# Antibody Fv substitutions against a YlbF family regulator

The target is a YlbF family regulator: MASVYELARNLGEELKNTPQVMELMSAKKAYEESPEIAAAVEEYTRLHQEFEAKMQKGGISAEEQKAFSEDMAKRGEEIRNNKIAADLFAAEMNFNNFMNSIFTIVTSTLTGEEPAESGCSPSACASCGGGCH

The starting Fv, numbered sequentially along its heavy (H:) and light (L:) chains, is: VH: QVQLVQSGAEVKKPGSSVKVSCKASGGFFGNYFMHWVRQAPGQGLEYLGYIDLYNGNTNYNEKFKGRVTITADKSTSTAYMELSSLRSEDTAVYYCARGGFFRPPDGFEYWGQGTMVTVSS VL: DVVMTQSPLSLPVTLGQPASISCRSSQSLQSNSFGTYLYWFQQRPGQSPRRLIYKVSNRASGVPDRFSGSGSGTDFTLKISRVEAEDVGVYYCMQSLQLPFTFGQGTKLEIK

Predicted structure:
């Protein structure tokens, strides 16, 4: 007869084979092997903070603001369209929703209550940036 | 400096709608998520939803499904939150908050001054 | 929804003394790649919320070093090493791991 800890370990092993966990691990590995996207996010953040500090001091023309805004929009689009980063965000959202469903099953079993219906509504999924199930 | 300036206080009757504006200045518009949060008098904070200012995609707290609509106008650097079918329990201060650049979980560094919405007959 | 539970809800403190506020989540806030999605906000009387701490322990710009955050998983703490009169207000933790984002009930800090 398996202990509670042994059952928890067995659950962990089975979770490794789920699409949600496998997709998260694959996306995380791709992200870790692509340091250029993390560097792009860091550079974007640095430039943004520097320019906001300059704006607080004054002396920035309307033309300078426009040029900076256009550059940052271009940089932001390149980051947002990066498939590796987008896949990681989606996989993480899916994993979080999946684990919440698992915890709901455990909780409802303890209390005898019926598990809640799964996931996001269709409208919420359209709004979540693809992370819902 | 980044500022979020919201529209003025509103008094509304039950069953009507309210549309609160949030104008951003001093930074980029269209690269952030904009979040909406409310606070009933003497109560805590409650999340309503967001809009991705880049692409217009929204997410709403299911508690308000069908009653909340969040929009934005890039030409005026303004986000809007509309709450319909108002009830007395919707009486609250409504805040906009600027999110992060790329992901909804990030940010919250800048908040509007709040807009008091009072729903009474 | 992730439930965020703060304690205490009321915190009278003598000026110059330390203060500690606890926040507990109903599930882990750890992200595999983006850190732990736990924020602390300060709301002074009559004002909007102000971000103090992001991702557990990172002090926001302009926040005094007497404020610190710590914790992991489901248990988090905001500490003020020496309370000053300007620290009066309500403090909220927030999780942004799962939509809808949720806040703790708030902790009202008062000078006694």
């Amino acid at each position: 007869m398996a202990s509670v800890y042994e059952l928890a370990r067995n659950l962990g092993e089975e979770l490794k084979n789920t699409p949600q966990v496998m997709e998260l691990m694959s996306a995380k590995k791709a992200y870790e092997e692509s340091p250029e996207i993390a560097a792009a996010v860091e550079e974007y953040t640095r430039l943004h903070q520097e320019f906001e500090a300059k704006m607080q001091k004054g002396g920035i023309s309307a033309e300078e603001q426009k040029a900076f805004s256009e550059d940052m929009a271009k940089r932001g689009e390149e980051i947002r369209n990066n498939k590796i980063a987008a896949d990681l965000f989606a996989a993480e959202m899916n994993f979080n929703n999946f684990m919440n469903s698992i915890f709901t099953i455990v909780t409802s079993t303890l209390t005898g209550e019926e598990p809640a219906e799964s996931g996001c509504s269709p409208s919420a999924c359209a709004s979540c940036g693809g992370g819902c199930h | 400096q980044v500022q979020l300036v919201q529209s003025g206080a509103e008094v509304k009757k039950p069953g009507s709608s309210v549309k609160v504006s949030c104008k951003a200045s001093g930074g980029f518009f269209g690269n952030y998520f904009m979040h909406w949060v409310r606070q009933a008098p003497g109560q805590g904070l409650e999340y309503l939803g967001y809009i991705d200012l880049y692409n217009g995609n929204t997410n709403y707290n299911e508690k308000f499904k069908g009653r909340v609509t969040i929009t934005a106008d890039k030409s005026t650097s303004t986000a809007y939150m509309e709450l319909s079918s108002l009830r007395s329990e919707d009486t609250a201060v409504y805040y906009c908050a600027r999110g992060g650049f790329f992901r909804p979980p990030d940010g919250f560094e800048y908040w509007g001054q709040g807009t008091m919405v009072t729903v009474s007959s | 929804d992730v439930v965020m539970t703060q304690s205490p809800l009321s915190l009278p403190v003598t000026l110059g003394q330390p203060a500690s506020i606890s926040c507990r989540s109903s599930q882990s806030l750890q992200s595999n790649s983006f850190g732990t999605y736990l924020y602390w906000f300060q709301q002074r009387p009559g004002q909007s919320p102000r971000r103090l701490i992001y991702k557990v322990s990172n002090r926001a710009s302009g926040v005094p070093d007497r404020f610190s955050g710590s914790g992991s998983g489901t248990d988090f703490t905001l500490k003020i090493s020496r309370v000053e009169a300007e620290d009066v207000g309500v403090y909220y933790c927030m999780q942004s791991l799962q939509l809808p984002f949720t806040f703790g009930q708030g902790t009202k800090l008062e000078i006694k």

All structures and effects on binding described here are computed, not measured.

## Step 1: H:Phe28Tyr + L:Ser33Thr

Together, H:Phe28Tyr + L:Ser33Thr are expected to enhance affinity, and this variant becomes the current lead. In CDR-H1, H:Phe28 rests against target His48, Phe68, Ser69 and Met72, while the tyrosine keeps only Ser69 in a shifted pose. In CDR-L1, L:Ser33 grazes target Lys28, Leu88 and Glu92, and the threonine brushes only Lys28. These contacts do not explain the gain, and neither substitution can be credited alone.

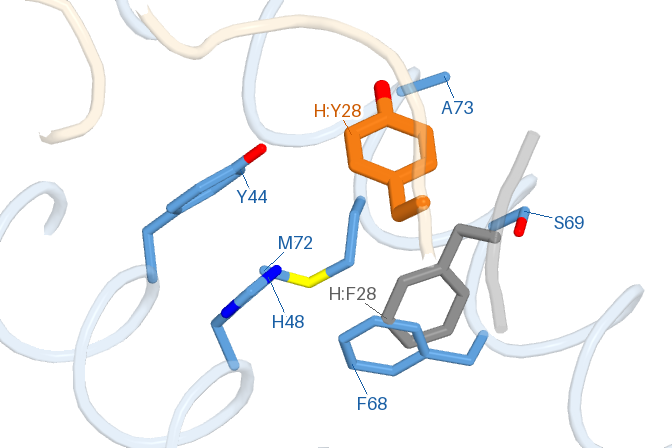
H:Phe28Tyr, with the old side chain in gray, the new one in orange, and target residues including His48, Phe68, Ser69 and Met72 in blue. Here and below, any dashes link polar atoms that lie close in one sampled model; the discussion ignores those that don't recur across predictions.

## Step 2: H:Arg103Thr

Predicted affinity falls with H:Arg103Thr, so the current lead stands. This CDR-H3 arginine lies against target Phe89 and forms a salt bridge with target Glu92. Threonine has neither the reach nor the charge, which probably accounts for the loss, although the variant cannot be placed reliably on the target.

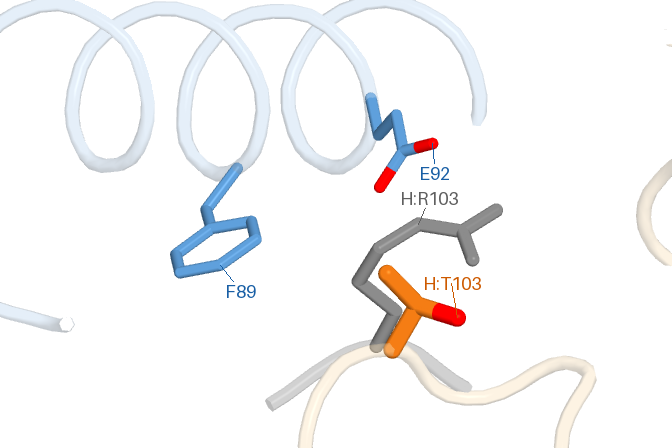
H:Arg103Thr overlaid on the earlier pose, beside target Phe89 and Glu92.

## Step 3: H:Arg98Glu

H:Arg98Glu is predicted to be harmful and is dropped. The arginine, at the base of CDR-H3, makes a salt bridge to target Glu52. The variant's binding geometry is uncertain, but reversing the charge would plausibly turn that attraction into repulsion.

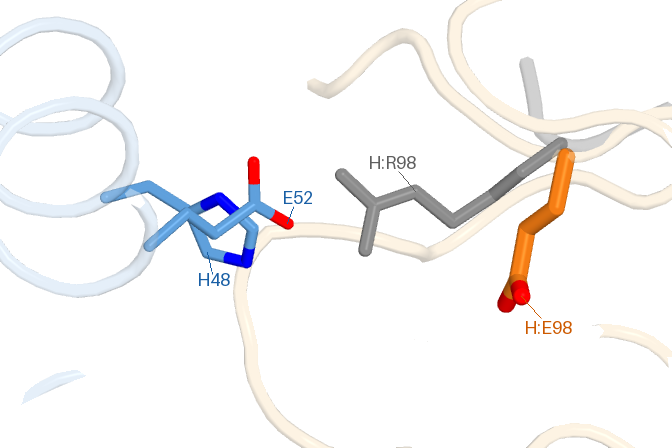
H:Arg98Glu overlaid on the earlier pose, with target His48 and Glu52.

## Step 4: H:Asn59Thr + H:Phe102Tyr

With H:Asn59Thr + H:Phe102Tyr, predicted affinity falls sharply, and neither is kept. H:Asn59 in CDR-H2 has no consistent contact with the target, whereas H:Phe102 in CDR-H3 nestles among target Tyr44, Gly76, Ile79, Arg80 and Phe89. An added hydroxyl may fit poorly in that largely nonpolar pocket. This reading is tentative, since the changes come together and yield no dependable pose.

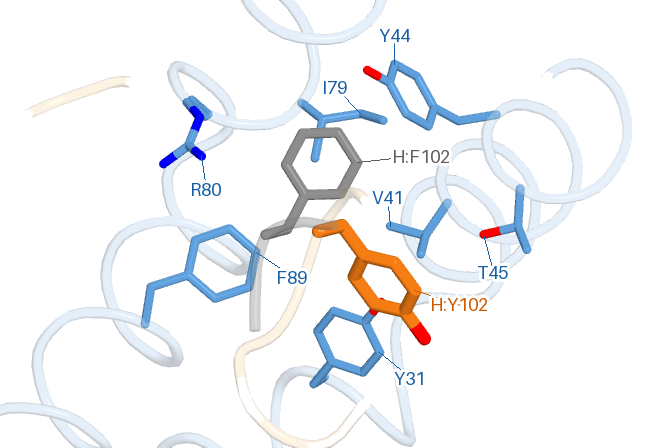
H:Phe102Tyr overlaid on the earlier pose, among target residues including Tyr44, Ile79, Arg80 and Phe89.

## Step 5: H:Asn59Ser

H:Asn59Ser is predicted to be harmless but no improvement, so the current lead keeps its asparagine. The pose moves, yet neither residue engages the target steadily. This tolerance casts suspicion on H:Phe102Tyr in the previous step, though serine is not a direct test of threonine.

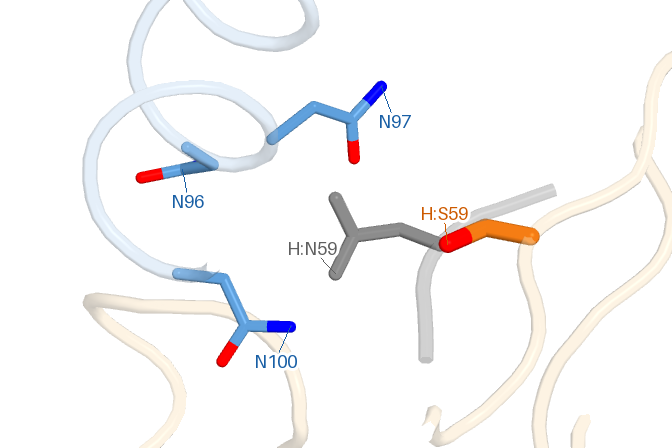
H:Asn59Ser, shown with target Asn96, Asn97 and Asn100.

## Step 6: H:Asn31Ser

H:Asn31Ser is expected to reduce affinity and is set aside. The CDR-H1 asparagine hydrogen-bonds to target Tyr44. Serine is also polar but may be too short to keep that bond, a point the uncertain model of this variant cannot settle.

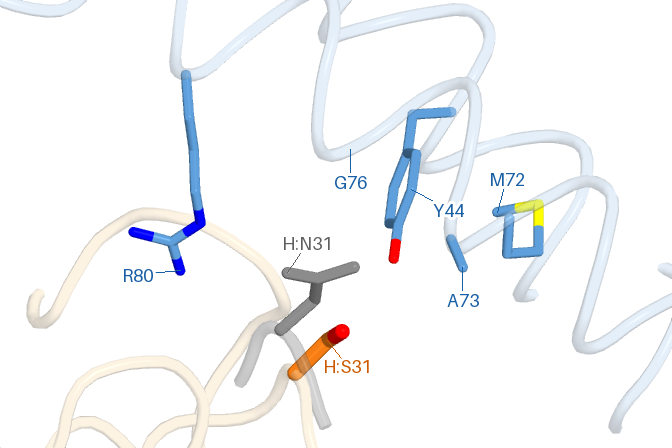
H:Asn31Ser overlaid on the earlier pose, near target Tyr44, Met72 and Arg80.

## Step 7: H:Asn31Trp + H:Thr58Asn

The pair H:Asn31Trp + H:Thr58Asn is predicted to be very harmful, leaving the current lead unchanged. Tryptophan replaces the amide that bonds to target Tyr44 with a bulky ring system, while H:Thr58 in CDR-H2 only skims target Gly129 and Gly130. No reliable pose emerges, and the effects cannot be separated. Still, both results at H:31 are consistent with a site suited to asparagine's size and hydrogen bonding.

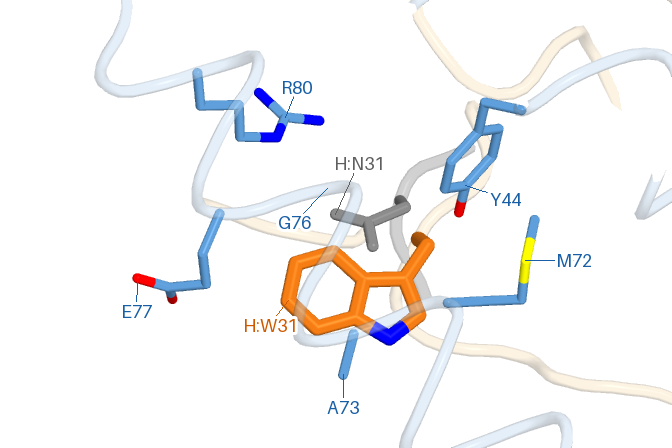
H:Asn31Trp overlaid on the earlier pose, near target Tyr44, Met72, Glu77 and Arg80.

## Step 8: H:Pro105Phe

Predicted affinity rises sharply with H:Pro105Phe, which joins the current lead. The CDR-H3 proline makes no lasting target contact, but the phenylalanine lies against target Glu92 as the pose adjusts. The ring probably covers the nonpolar stem of the glutamate, and removing proline may also let the loop settle differently.

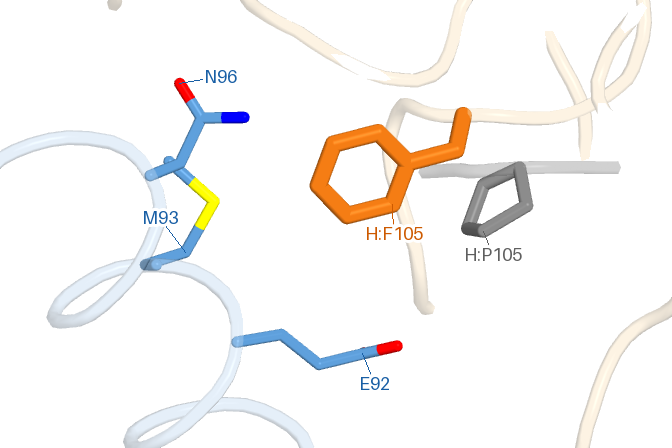
H:Pro105Phe, shown with target Glu92, Met93 and Asn96.

## Step 9: H:Arg103Ser

H:Arg103Ser is expected to reduce affinity greatly, so arginine stays. In the current lead it presses against target Phe89 and Glu92 while pairing with the charge of the latter. The serine variant has no well-defined pose. As with threonine, a small neutral side chain seems unable to replace those interactions.

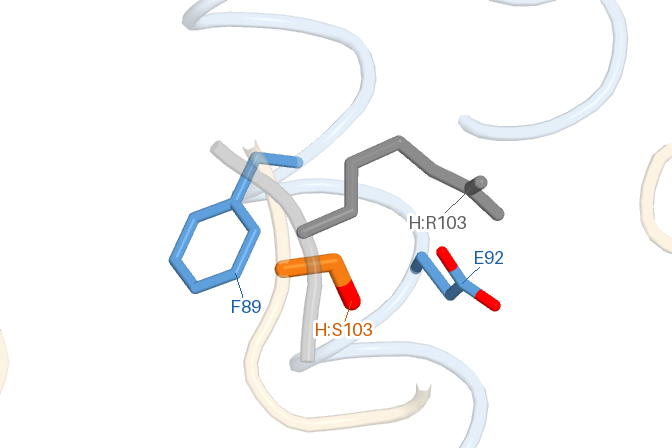
H:Arg103Ser, shown with target Phe89 and Glu92.

## Step 10: H:Phe105Glu

H:Phe105Glu brings a large fall in predicted affinity and is not carried forward. Where the ring meets target Glu92, the variant puts a negative charge, which likely repels it. The pose shifts, and H:Tyr28 gains a hydrogen bond to target His48. Meanwhile, H:Val2 loses its contact with target Glu52, and H:Asn31 loses a hydrogen bond to target Arg80.

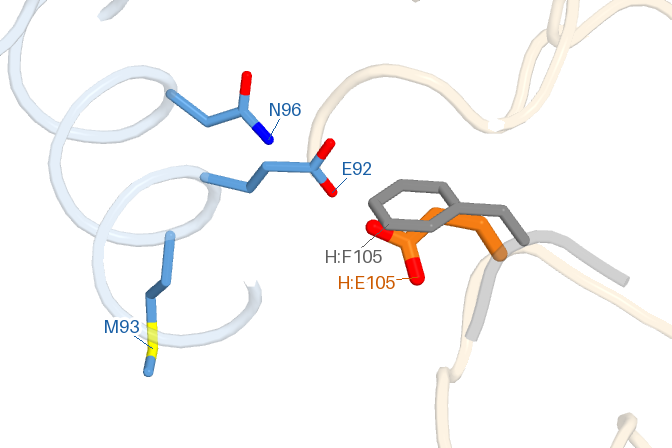
H:Phe105Glu, shown with target Glu92, Met93 and Asn96.

## Step 11: L:Asn32Leu

L:Asn32Leu is predicted to be very helpful and enters the current lead. The CDR-L1 asparagine makes only glancing contact with target Glu32. Leucine instead sits against target Leu24, Met25 and Phe95, and its backbone hydrogen-bonds to target Lys28. Burying this hydrophobic patch is the likely source of the gain.

Nearby, L:Thr33 trades a hydrogen bond to target Glu32 for contact with target Leu24. In CDR-L3, L:Gln98 and the backbone of L:Leu99 gain hydrogen bonds to target Asn100.

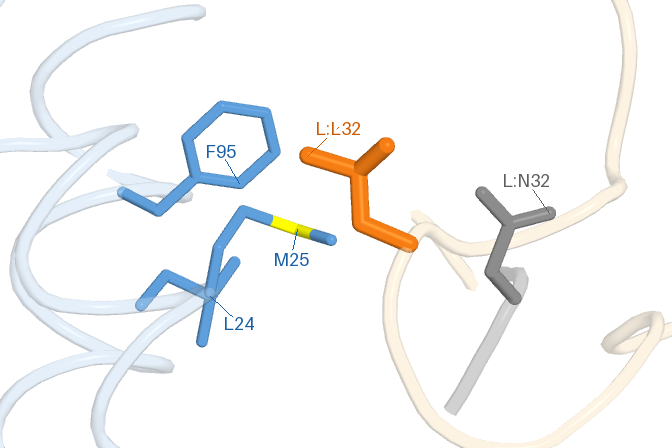
L:Asn32Leu, with the old binder overlaid on the new pose beside target Leu24, Met25 and Phe95.

## Step 12: H:Gly27Gln

Predicted affinity falls with H:Gly27Gln, so glycine is retained. Its backbone, in CDR-H1, hydrogen-bonds to target Gln65, whereas glutamine finds no steady partner. Also lost are the H:Tyr28 backbone bond to target His48 and the contact of H:Phe101 with target Thr45, although H:Asp52 gains a salt bridge to target Arg80. Glycine may permit a loop shape that glutamine disfavors.

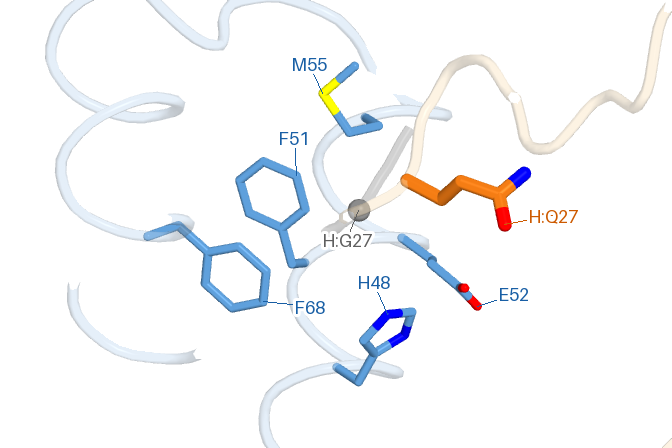
H:Gly27Gln, shown with target His48, Phe51, Glu52, Met55 and Phe68.

## Step 13: H:Tyr28Thr + H:Tyr54Glu

H:Tyr28Thr + H:Tyr54Glu is expected to reduce affinity, and both tyrosines stay. In the current lead, H:Tyr28 covers target Phe68, Ser69, Met72 and Ala73. Threonine still hydrogen-bonds to target His48 but no longer reaches Met72 or Ala73. In CDR-H2, H:Tyr54 leans on target Glu77 and Arg80 and hydrogen-bonds to Glu77, while glutamate keeps only the Arg80 contact.

Elsewhere, H:Gly27 loses its bond to target Gln65, H:Asp52 gains a salt bridge to target Arg80, and L:Thr33 meets target Glu92. Reduced aromatic surface or an acid near target Glu77 could explain the loss, but neither substitution is isolated.

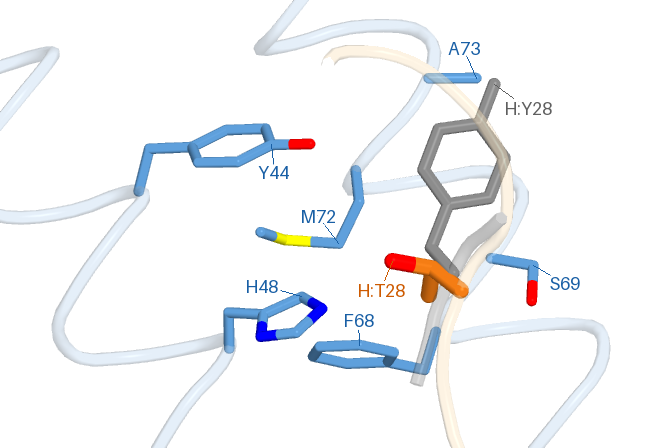
H:Tyr28Thr, among target residues including His48, Phe68, Ser69, Met72 and Ala73.

## Step 14: H:Tyr54Leu + H:Arg103Lys

For H:Tyr54Leu + H:Arg103Lys, predicted affinity falls steeply, and the pair is discarded. Leucine still touches target Glu77 and Arg80 but lacks the hydrogen bond. Lysine keeps the contact with target Phe89 and the salt bridge to target Glu92, yet no longer packs against that glutamate.

The pose also moves. CDR-H1 loses hydrogen bonds from H:Gly27, H:Tyr28 and H:Asn31 while making new contacts with target His48, Met72 and Arg80. Modest local losses may be unsettling the wider interface, with either substitution or both responsible.

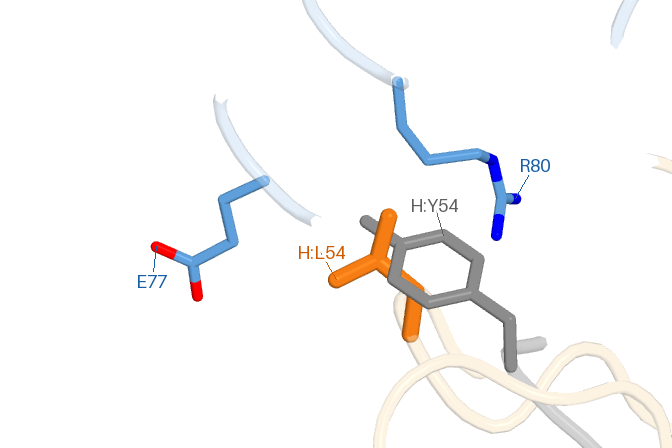
H:Tyr54Leu, shown with target Glu77 and Arg80.

## The final design and what the predictions favor

The best design carries H:Phe28Tyr + H:Pro105Phe + L:Asn32Leu + L:Ser33Thr, and its predicted affinity is far above that of the starting Fv.

Its sequence is: VH: QVQLVQSGAEVKKPGSSVKVSCKASGGYFGNYFMHWVRQAPGQGLEYLGYIDLYNGNTNYNEKFKGRVTITADKSTSTAYMELSSLRSEDTAVYYCARGGFFRPFDGFEYWGQGTMVTVSS VL: DVVMTQSPLSLPVTLGQPASISCRSSQSLQSLTFGTYLYWFQQRPGQSPRRLIYKVSNRASGVPDRFSGSGSGTDFTLKISRVEAEDVGVYYCMQSLQLPFTFGQGTKLEIK

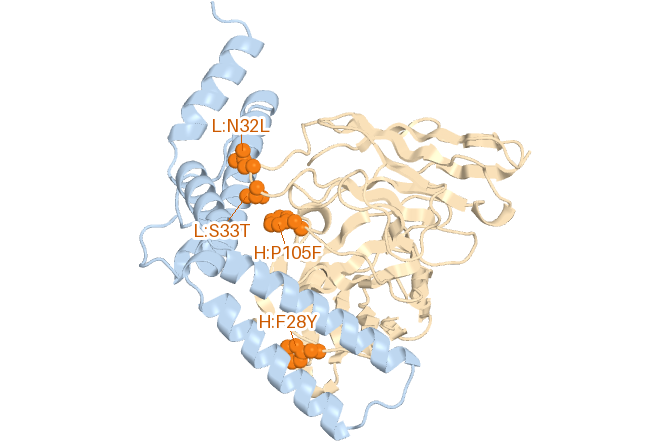
The final complex, with the target in pale blue, the binder in pale orange, and side chains that differ from the start as orange spheres.

The confidently modelled interface lies across the target's helices, with CDR-H3 at its center. There the predictions favor phenylalanines at H:101 and H:102 around target Tyr44, and arginines at H:98 and H:103 opposite target Glu52 and Glu92. The largest gains come from placing hydrophobic side chains at underused positions: H:Phe105 against target Glu92, Met93 and Asn96, and L:Leu32 against target Leu24, Met25 and Phe95.

Around that core, the predictions favor glycine at H:27, asparagine at H:31 and, on the weaker evidence of paired substitutions, tyrosines at H:28 and H:54. CDR-L3 adds hydrogen bonds to target Asn96 and Asn100, though no step varies that loop.

The predictions argue against acids facing the target's glutamates, small residues at H:103 and, more tentatively, a hydroxyl on the H:102 ring.